Substitutions at the interface of a minibinder and a flavodoxin family protein

The starting design was a 64-residue minibinder with three helices, set against a flavodoxin family protein from Parasutterella.

Target sequence: MSNALIVIGHPYWKDSVANRAILEELQKLRPQIKLSNLIELYPDFDIDIEAEQRKLIEADTVVWQFPLMWYSCPSIMRRYLEGVLSYGFAYGSSGSKLENKRLIASITTGVKQSVYEGGILGFSAEDLFKPLAQVVKMCSMLWEPPQVTFGLNSAGAKGDEIKLEEIRIRCREHARLLSERL

Starting design: MSKAERKAAVTNLKIQAVNLFQQGMSDLEEMKERMGEAFDAVDGLTEDDYNELFAFIDYLFEPD

Modelled complex:
Amino acid sequence: MSNALIVIGHPYWKDSVANRAILEELQKLRPQIKLSNLIELYPDFDIDIEAEQRKLIEADTVVWQFPLMWYSCPSIMRRYLEGVLSYGFAYGSSGSKLENKRLIASITTGVKQSVYEGGILGFSAEDLFKPLAQVVKMCSMLWEPPQVTFGLNSAGAKGDEIKLEEIRIRCREHARLLSERL
Amino acid sequence: MSKAERKAAVTNLKIQAVNLFQQGMSDLEEMKERMGEAFDAVDGLTEDDYNELFAFIDYLFEPD
Repeated sequence: MSNALIVIGHPYWKDSVANRAILEELQKLRPQIKLSNLIELYPDFDIDIEAEQRKLIEADTVVWQFPLMWYSCPSIMRRYLEGVLSYGFAYGSSGSKLENKRLIASITTGVKQSVYEGGILGFSAEDLFKPLAQVVKMCSMLWEPPQVTFGLNSAGAKGDEIKLEEIRIRCREHARLLSERL
Repeated sequence: MSKAERKAAVTNLKIQAVNLFQQGMSDLEEMKERMGEAFDAVDGLTEDDYNELFAFIDYLFEPD
């Protein structure tokens, strides 16, 4: 069993339904998974770069867990990428510390998959993951296909426990599929 | 406004609705009010264009 780290980039973690349900189920299925919940650790965005780098060194498989926001990862996840994946650690001269580690992006969206596939935006959801894939490859990590669950409209389900439970069921299936890849 | 120009305008309004939805606008009535204002701000759109936009908004809010 390889060492797995989940890094959570949700800037509104207290309000999360989907990403919280995914984490809770994943921890049940993989009790030894290590966790870096960025906004809980660093609510001021002042990431402890060395601490996060040490967590990465110990992992064989890294999961970046986030909701899609503005067609990309949220700001706290972006801050993590910019700070933690530094020259001399993740890339550049002597920057091979992440070499051959597996990377799985674990992504939730509010918008249904059919909206992306209908072409109205002019690109597919898979087009959105290509820049992140390039970051991962630049760090000599092994980019694996993202684990994506679409159409998780948590805001629209507020106050409707039937809809909230339907979201949680889908998130537990997301976590189950993700756990089989760890 | 030409037919092509109306189609482009309706597409842009649909994209605005998708963006609002993704940013957390979860109340269908709030979305309809906001998009109604955006629709009214565009000169030359027709009742058919309105119906197309608002059918799309209903679709966006439908469960999977």

All structures and outcomes described here were predicted by computation, not measured. Residues numbered up to 64 belong to the binder, and all higher numbers to the target.

On helix 1, Lys14 and Ile15 rested against target Ile120 and Leu121, and Phe21 against Val111 and Asn153. Asn19 and Gln22 hydrogen-bonded to target Tyr71, and Gln23 to Trp70. Helix 3 brought Phe56 to target Ile120 and Tyr59 to Lys112, while the terminal Asp64 formed a salt bridge with Arg170.

Trial 1 examined p.Phe21Thr + p.Gln22Phe, and the prediction was reduced binding. Phe21 had covered target Val111, and Gln22 had bonded to Tyr71. The variant could not be placed reliably, but threonine offers less nonpolar surface, and a phenyl ring cannot replace an amide's hydrogen bonds. The starting design remained the running best.

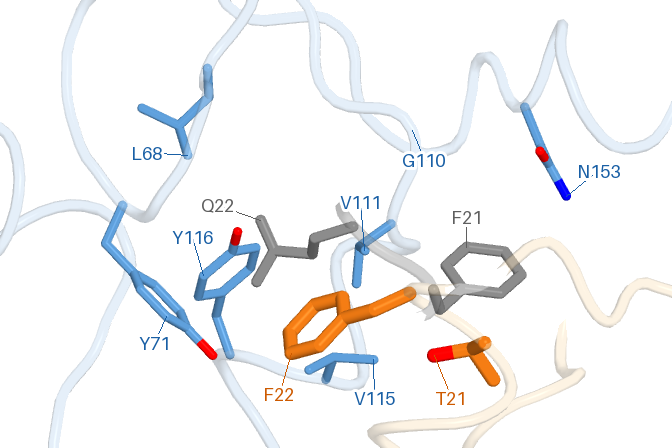
Substitutions p.Phe21Thr + p.Gln22Phe near target Tyr71, Val111 and Asn153, with old side chains gray, new ones orange and target residues blue. The close-ups each come from a single predicted structure, whose polar contacts are dashed; the text counts only contacts that most of the models share.

In trial 2, variant p.Gln22Glu + p.Tyr59Phe had much higher predicted affinity and became the running best. Glu22 left target Tyr71 but stayed against Val111. Phe59 traded a hydrogen bond to Ser114 for packing on Ser114 and Val115. Val18 gained target Val111, Val115 and Leu121, so better nonpolar contact may have outweighed the loss of Asp64's bridge to Arg170. Neither substitution could be credited alone.

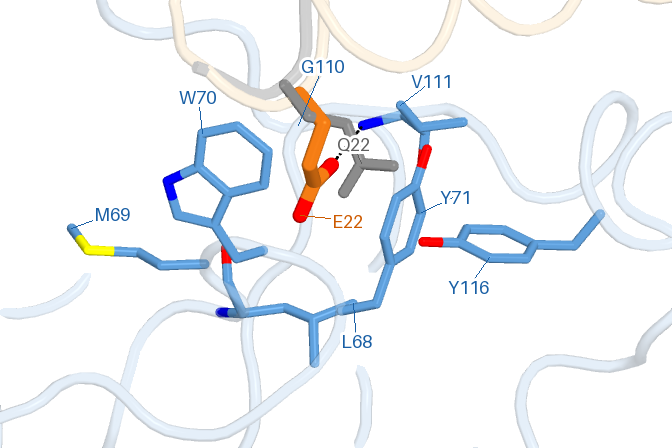
Substitution p.Gln22Glu near target Tyr71, Val111 and Tyr116.

Trial 3 considered p.Val18Lys + p.Phe59Pro. Relative to the running best, computed affinity was greatly lowered, and no dependable pose emerged. Lysine probably brought a charge into the nonpolar patch around Val18, while proline may have distorted helix 3 where its backbone bonded to target Lys112.

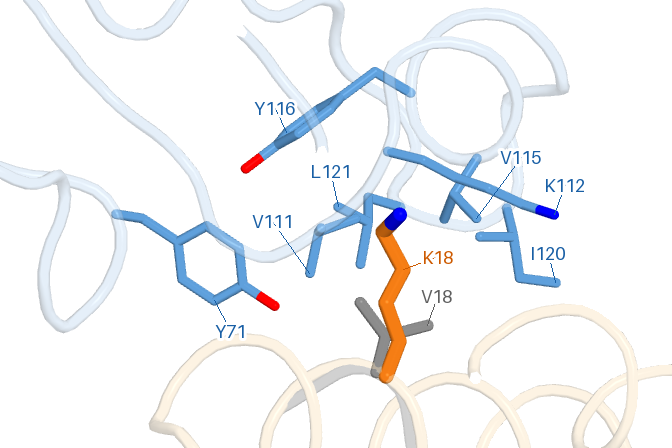
Substitution p.Val18Lys, overlaid on the earlier pose, near target Val111, Val115 and Leu121.

The binder bearing p.Glu22Ile + p.Pro63Glu + p.Asp64Gln, in trial 4, was predicted to engage the target far less tightly. Pro63 had only grazed target Lys112, but Asp64 had formed a salt bridge with it and hydrogen bonds to Gln113 and Ser114. Removing the carboxylate at 22 or 64 was a plausible cause, although the new contacts were uncertain.

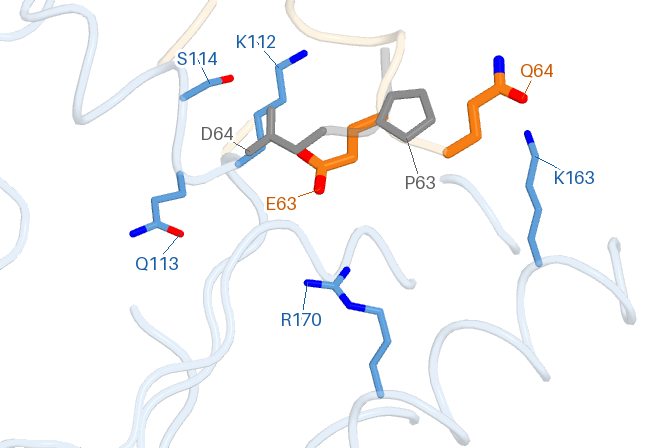
Substitutions p.Pro63Glu + p.Asp64Gln, overlaid on the earlier pose, near target Lys112, Gln113 and Ser114.

In trial 5, p.Thr11Val + p.Gln23Met + p.Phe59Met seemed to hurt modelled binding badly. Positions 11 and 23 kept their contacts, while Met59 retained target Val115 but stopped packing against Lys112 and Ser114. Asp64 exchanged its Lys112 bridge and its bonds to the target backbone for a bridge to Arg170. Either set of losses could have contributed.

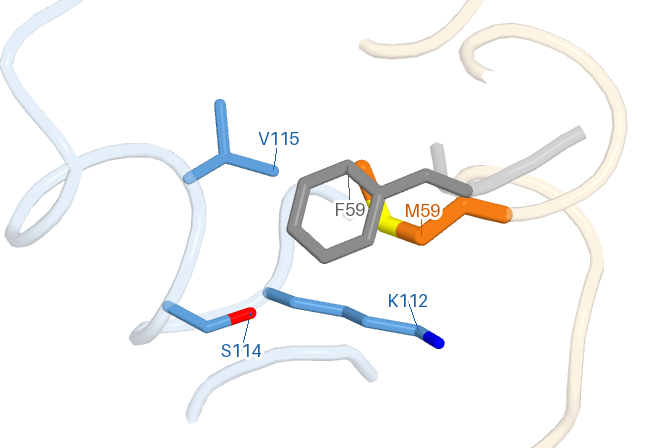
Substitution p.Phe59Met beside target Lys112, Ser114 and Val115.

Trial 6 examined p.Lys14Ala + p.Asp64Pro, and the prediction was sharply reduced binding. With no trustworthy pose, the cause could only be inferred: alanine lacks the reach that took Lys14 to target Ile120, and proline lacks the charge that paired Asp64 with Lys112.

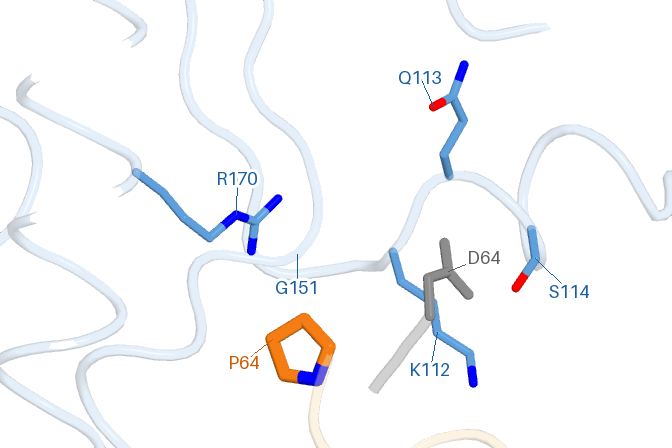
Substitution p.Asp64Pro, overlaid on the earlier pose, near target Lys112, Ser114 and Arg170.

In trial 7, variant p.Ile15Ala + p.Gln23Met + p.Phe59Met had much higher predicted affinity, and all three substitutions were carried forward. Ile15 had leaned on target Ile120 and Leu121, whereas Ala15 bonded to Tyr71 through its backbone. Met23 reached Met69 as well as Trp70, Met59 lay against Lys112 and Val115, and Val18 shifted from Val111 and Val115 to Tyr71 and Tyr116. Trial 5 had shared both methionines, so the difference lay in taking Ala15, keeping Thr11, or both. The smaller side chain may have let helix 1 settle more favorably.

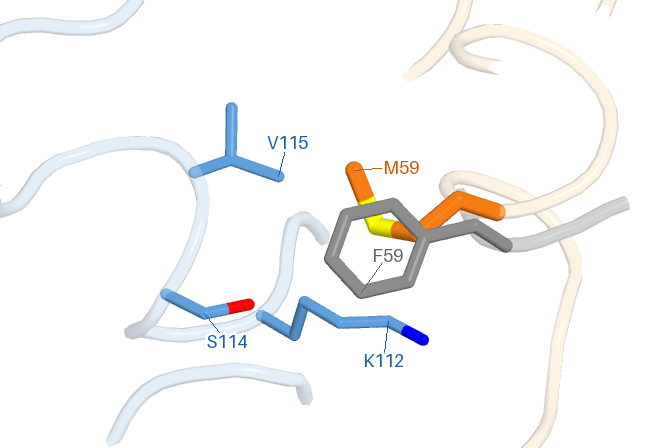
Substitution p.Phe59Met with target Lys112, Ser114 and Val115.

Trial 8 considered p.Asn19Thr + p.Glu22Phe + p.Phe56Ile. Computed affinity was greatly lowered. In the new running best, Glu22 hydrogen-bonded to target Tyr116 and the backbone of Gly110 and Val111, which a phenyl ring cannot do. Asn19 on Trp70, and Phe56 on Val115 and Ile120, may also have been missed, but the variant's placement was unresolved.

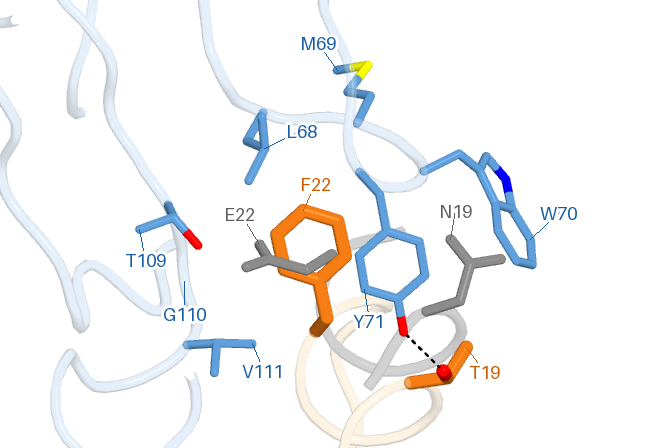
Substitutions p.Asn19Thr + p.Glu22Phe near target Trp70, Gly110 and Val111.

The binder bearing p.Lys14Val + p.Leu60Trp, in trial 9, was expected to hold the target far less tightly. Both original residues had only brushed the target, and the variant had no reliable pose, so contacts did not explain the result.

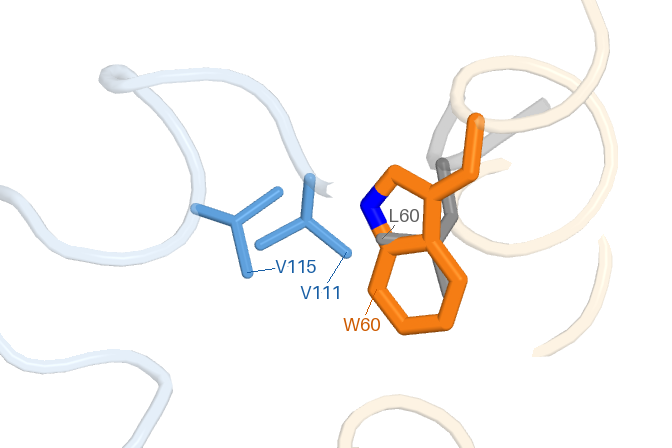
Substitution p.Leu60Trp near target Val111 and Val115.

In trial 10, p.Phe21Gln + p.Asp64Tyr appeared to damage predicted binding severely. Asp64 was by now marginal, whereas Phe21 lay across target Gly110, Val111 and Asn153. Exchanging that ring for a polar amide was the likelier cause, though the new arrangement was unclear.

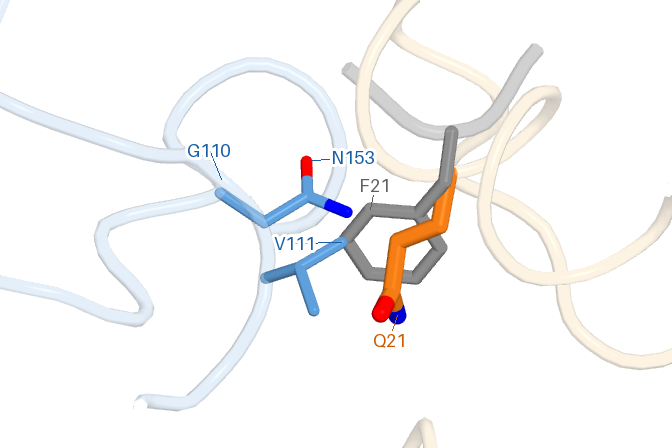
Substitution p.Phe21Gln beside target Gly110, Val111 and Asn153.

Trial 11 examined p.Phe21Met + p.Glu22Met + p.Ser26Val, and the prediction was much weaker binding. Met22 touched target Leu68, Tyr71 and Tyr116 but made none of glutamate's hydrogen bonds. Met21 lost Gly110, Val26 only skimmed Ala155, and Ala15 lost its bond to Tyr71. The new nonpolar contacts apparently could not compensate.

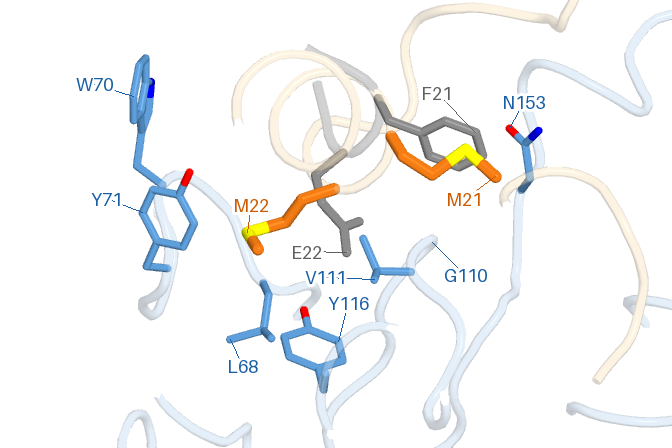
Substitutions p.Phe21Met + p.Glu22Met near target Leu68, Tyr71, Val111 and Tyr116.

In trial 12, variant p.Thr11Ile + p.Phe21Tyr had lower predicted affinity than the running best. Ile11 still met target Leu121, and Tyr21 kept the ring's contacts while adding a hydrogen bond to Asn153. These contacts did not account for the decline.

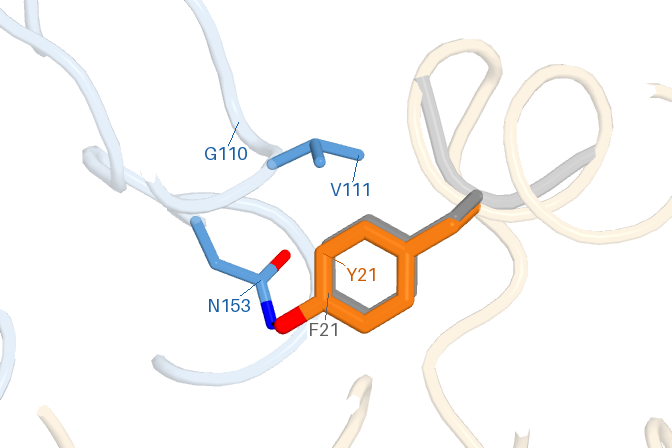
Substitution p.Phe21Tyr beside target Gly110, Val111 and Asn153.

Trial 13 considered p.Phe21Tyr + p.Met59Phe. Computed affinity was about the same, and the running best was retained. Tyr21 again bonded to target Asn153, and Phe59 added contact with Ser114. Unless their effects cancelled, both were tolerated, which cast suspicion on Ile11 in trial 12.

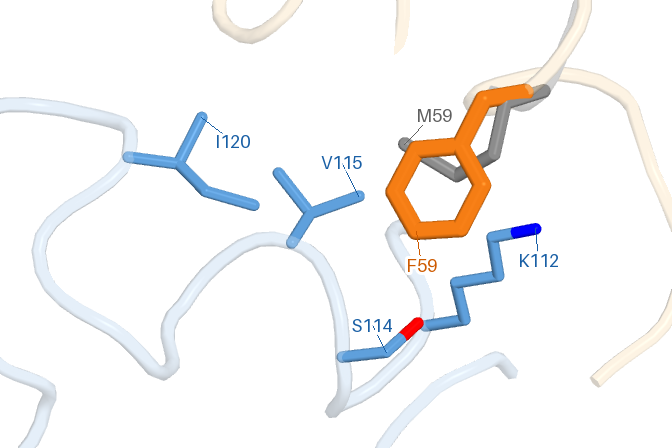
Substitution p.Met59Phe near target Lys112, Ser114 and Val115.

The binder bearing p.Thr11Lys + p.Ala15Tyr + p.Val18Ile, in trial 14, was predicted to bind far less tightly and could not be positioned with confidence. The original residues had fitted against target Tyr71, Tyr116 and Leu121. All three replacements were larger and may have crowded this face of helix 1.

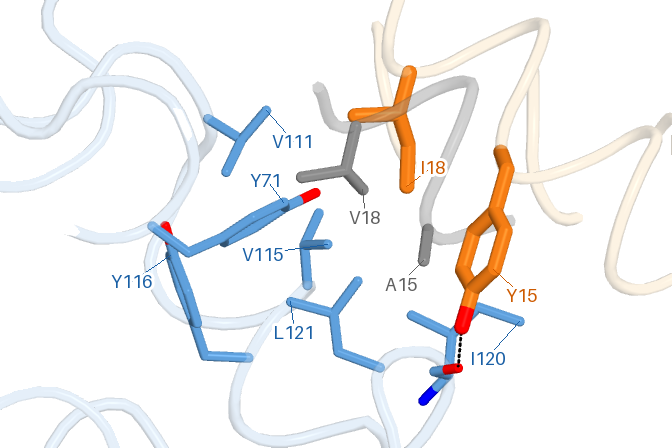
Substitutions p.Ala15Tyr + p.Val18Ile near target Tyr71, Tyr116 and Leu121.

In trial 15, p.Phe21Tyr + p.Glu22Gln seemed to hurt modelled binding greatly. Gln22 kept contact with target Val111 but lost the hydrogen bonds, Tyr21 missed Gly110, and Ala15 and Val18 lost their contacts with Tyr71. Because Tyr21 had appeared tolerable, glutamine was the stronger suspect. Its neutral amide probably suited the target's backbone NH groups less well than a carboxylate.

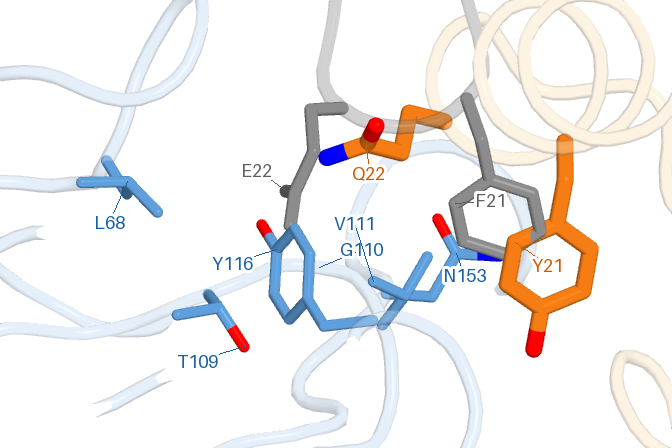
Substitutions p.Phe21Tyr + p.Glu22Gln near target Gly110, Val111 and Tyr116.

Trial 16 examined p.Asn19Arg + p.Phe21Leu + p.Glu22Lys, and the prediction was greatly reduced binding, without a credible pose. Lysine put a positive hydrogen-bond donor where Glu22 had been an acceptor. A bulky arginine beside target Trp70 and the loss of the ring at 21 may have added to the cost.

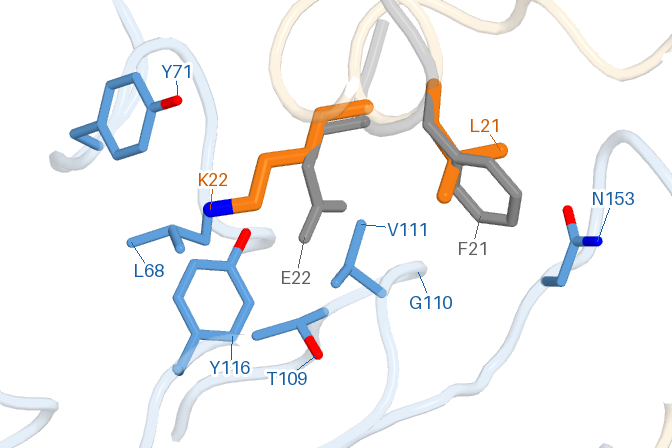
Substitutions p.Phe21Leu + p.Glu22Lys, overlaid on the earlier pose, near target Gly110, Val111 and Asn153.

In trial 17, variant p.Ser2Thr + p.Ser26Val + p.Arg34Lys had much lower predicted affinity. Positions 2 and 34 made no lasting target contact. Val26 added target Gly156 to Ala155 and Asp64 regained Arg170, but Val18 lost Tyr116, Glu22 lost Thr109 and Met59 lost Val115. The branched valine may have displaced the binder, though it was not tested alone.

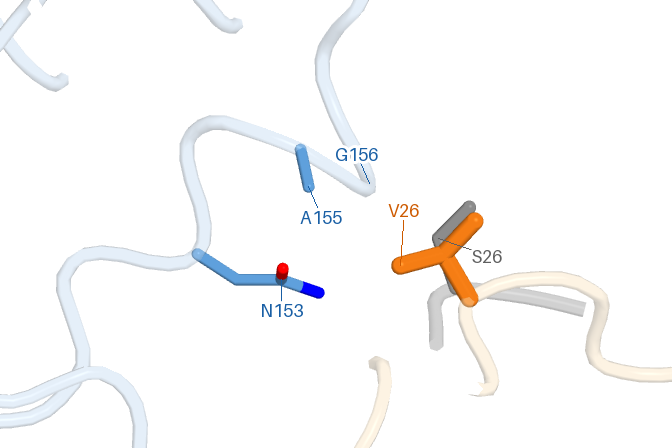
Substitution p.Ser26Val near target Asn153, Ala155 and Gly156.

The best design overall came from trial 7 and carried p.Ile15Ala + p.Gln22Glu + p.Gln23Met + p.Tyr59Met. Its interface was modelled with confidence, and its predicted binding was far better than that of the starting design.

Final design: MSKAERKAAVTNLKAQAVNLFEMGMSDLEEMKERMGEAFDAVDGLTEDDYNELFAFIDMLFEPD

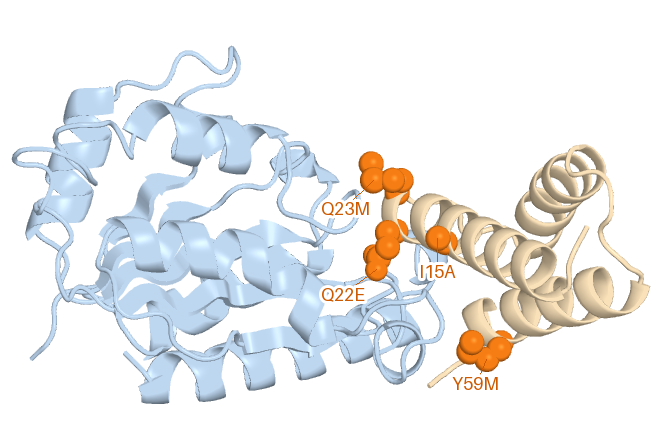
The final complex, with the target pale blue, the binder pale orange and side chains differing from the start as orange spheres.

For this target, the predictions favored an interface carried by helix 1, with glutamate at 22 bonded to target Tyr116 and the backbone of Gly110 and Val111. Around it they favored an aromatic ring at 21, a small residue at 15, valine at 18 among Tyr71, Tyr116 and Leu121, and Asn19 and Met23 against Trp70. Helix 3 supplied Phe56 and a nonpolar residue at 59, methionine or phenylalanine, over target Val115, while the backbone at 59 and 62 held Lys112. The predictions disfavored variants that removed the carboxylate at 22 or the ring at 21, enlarged positions 11, 15, 18 or 26, or put proline at 59 or 64, although each of these changes was seen only in combination with others.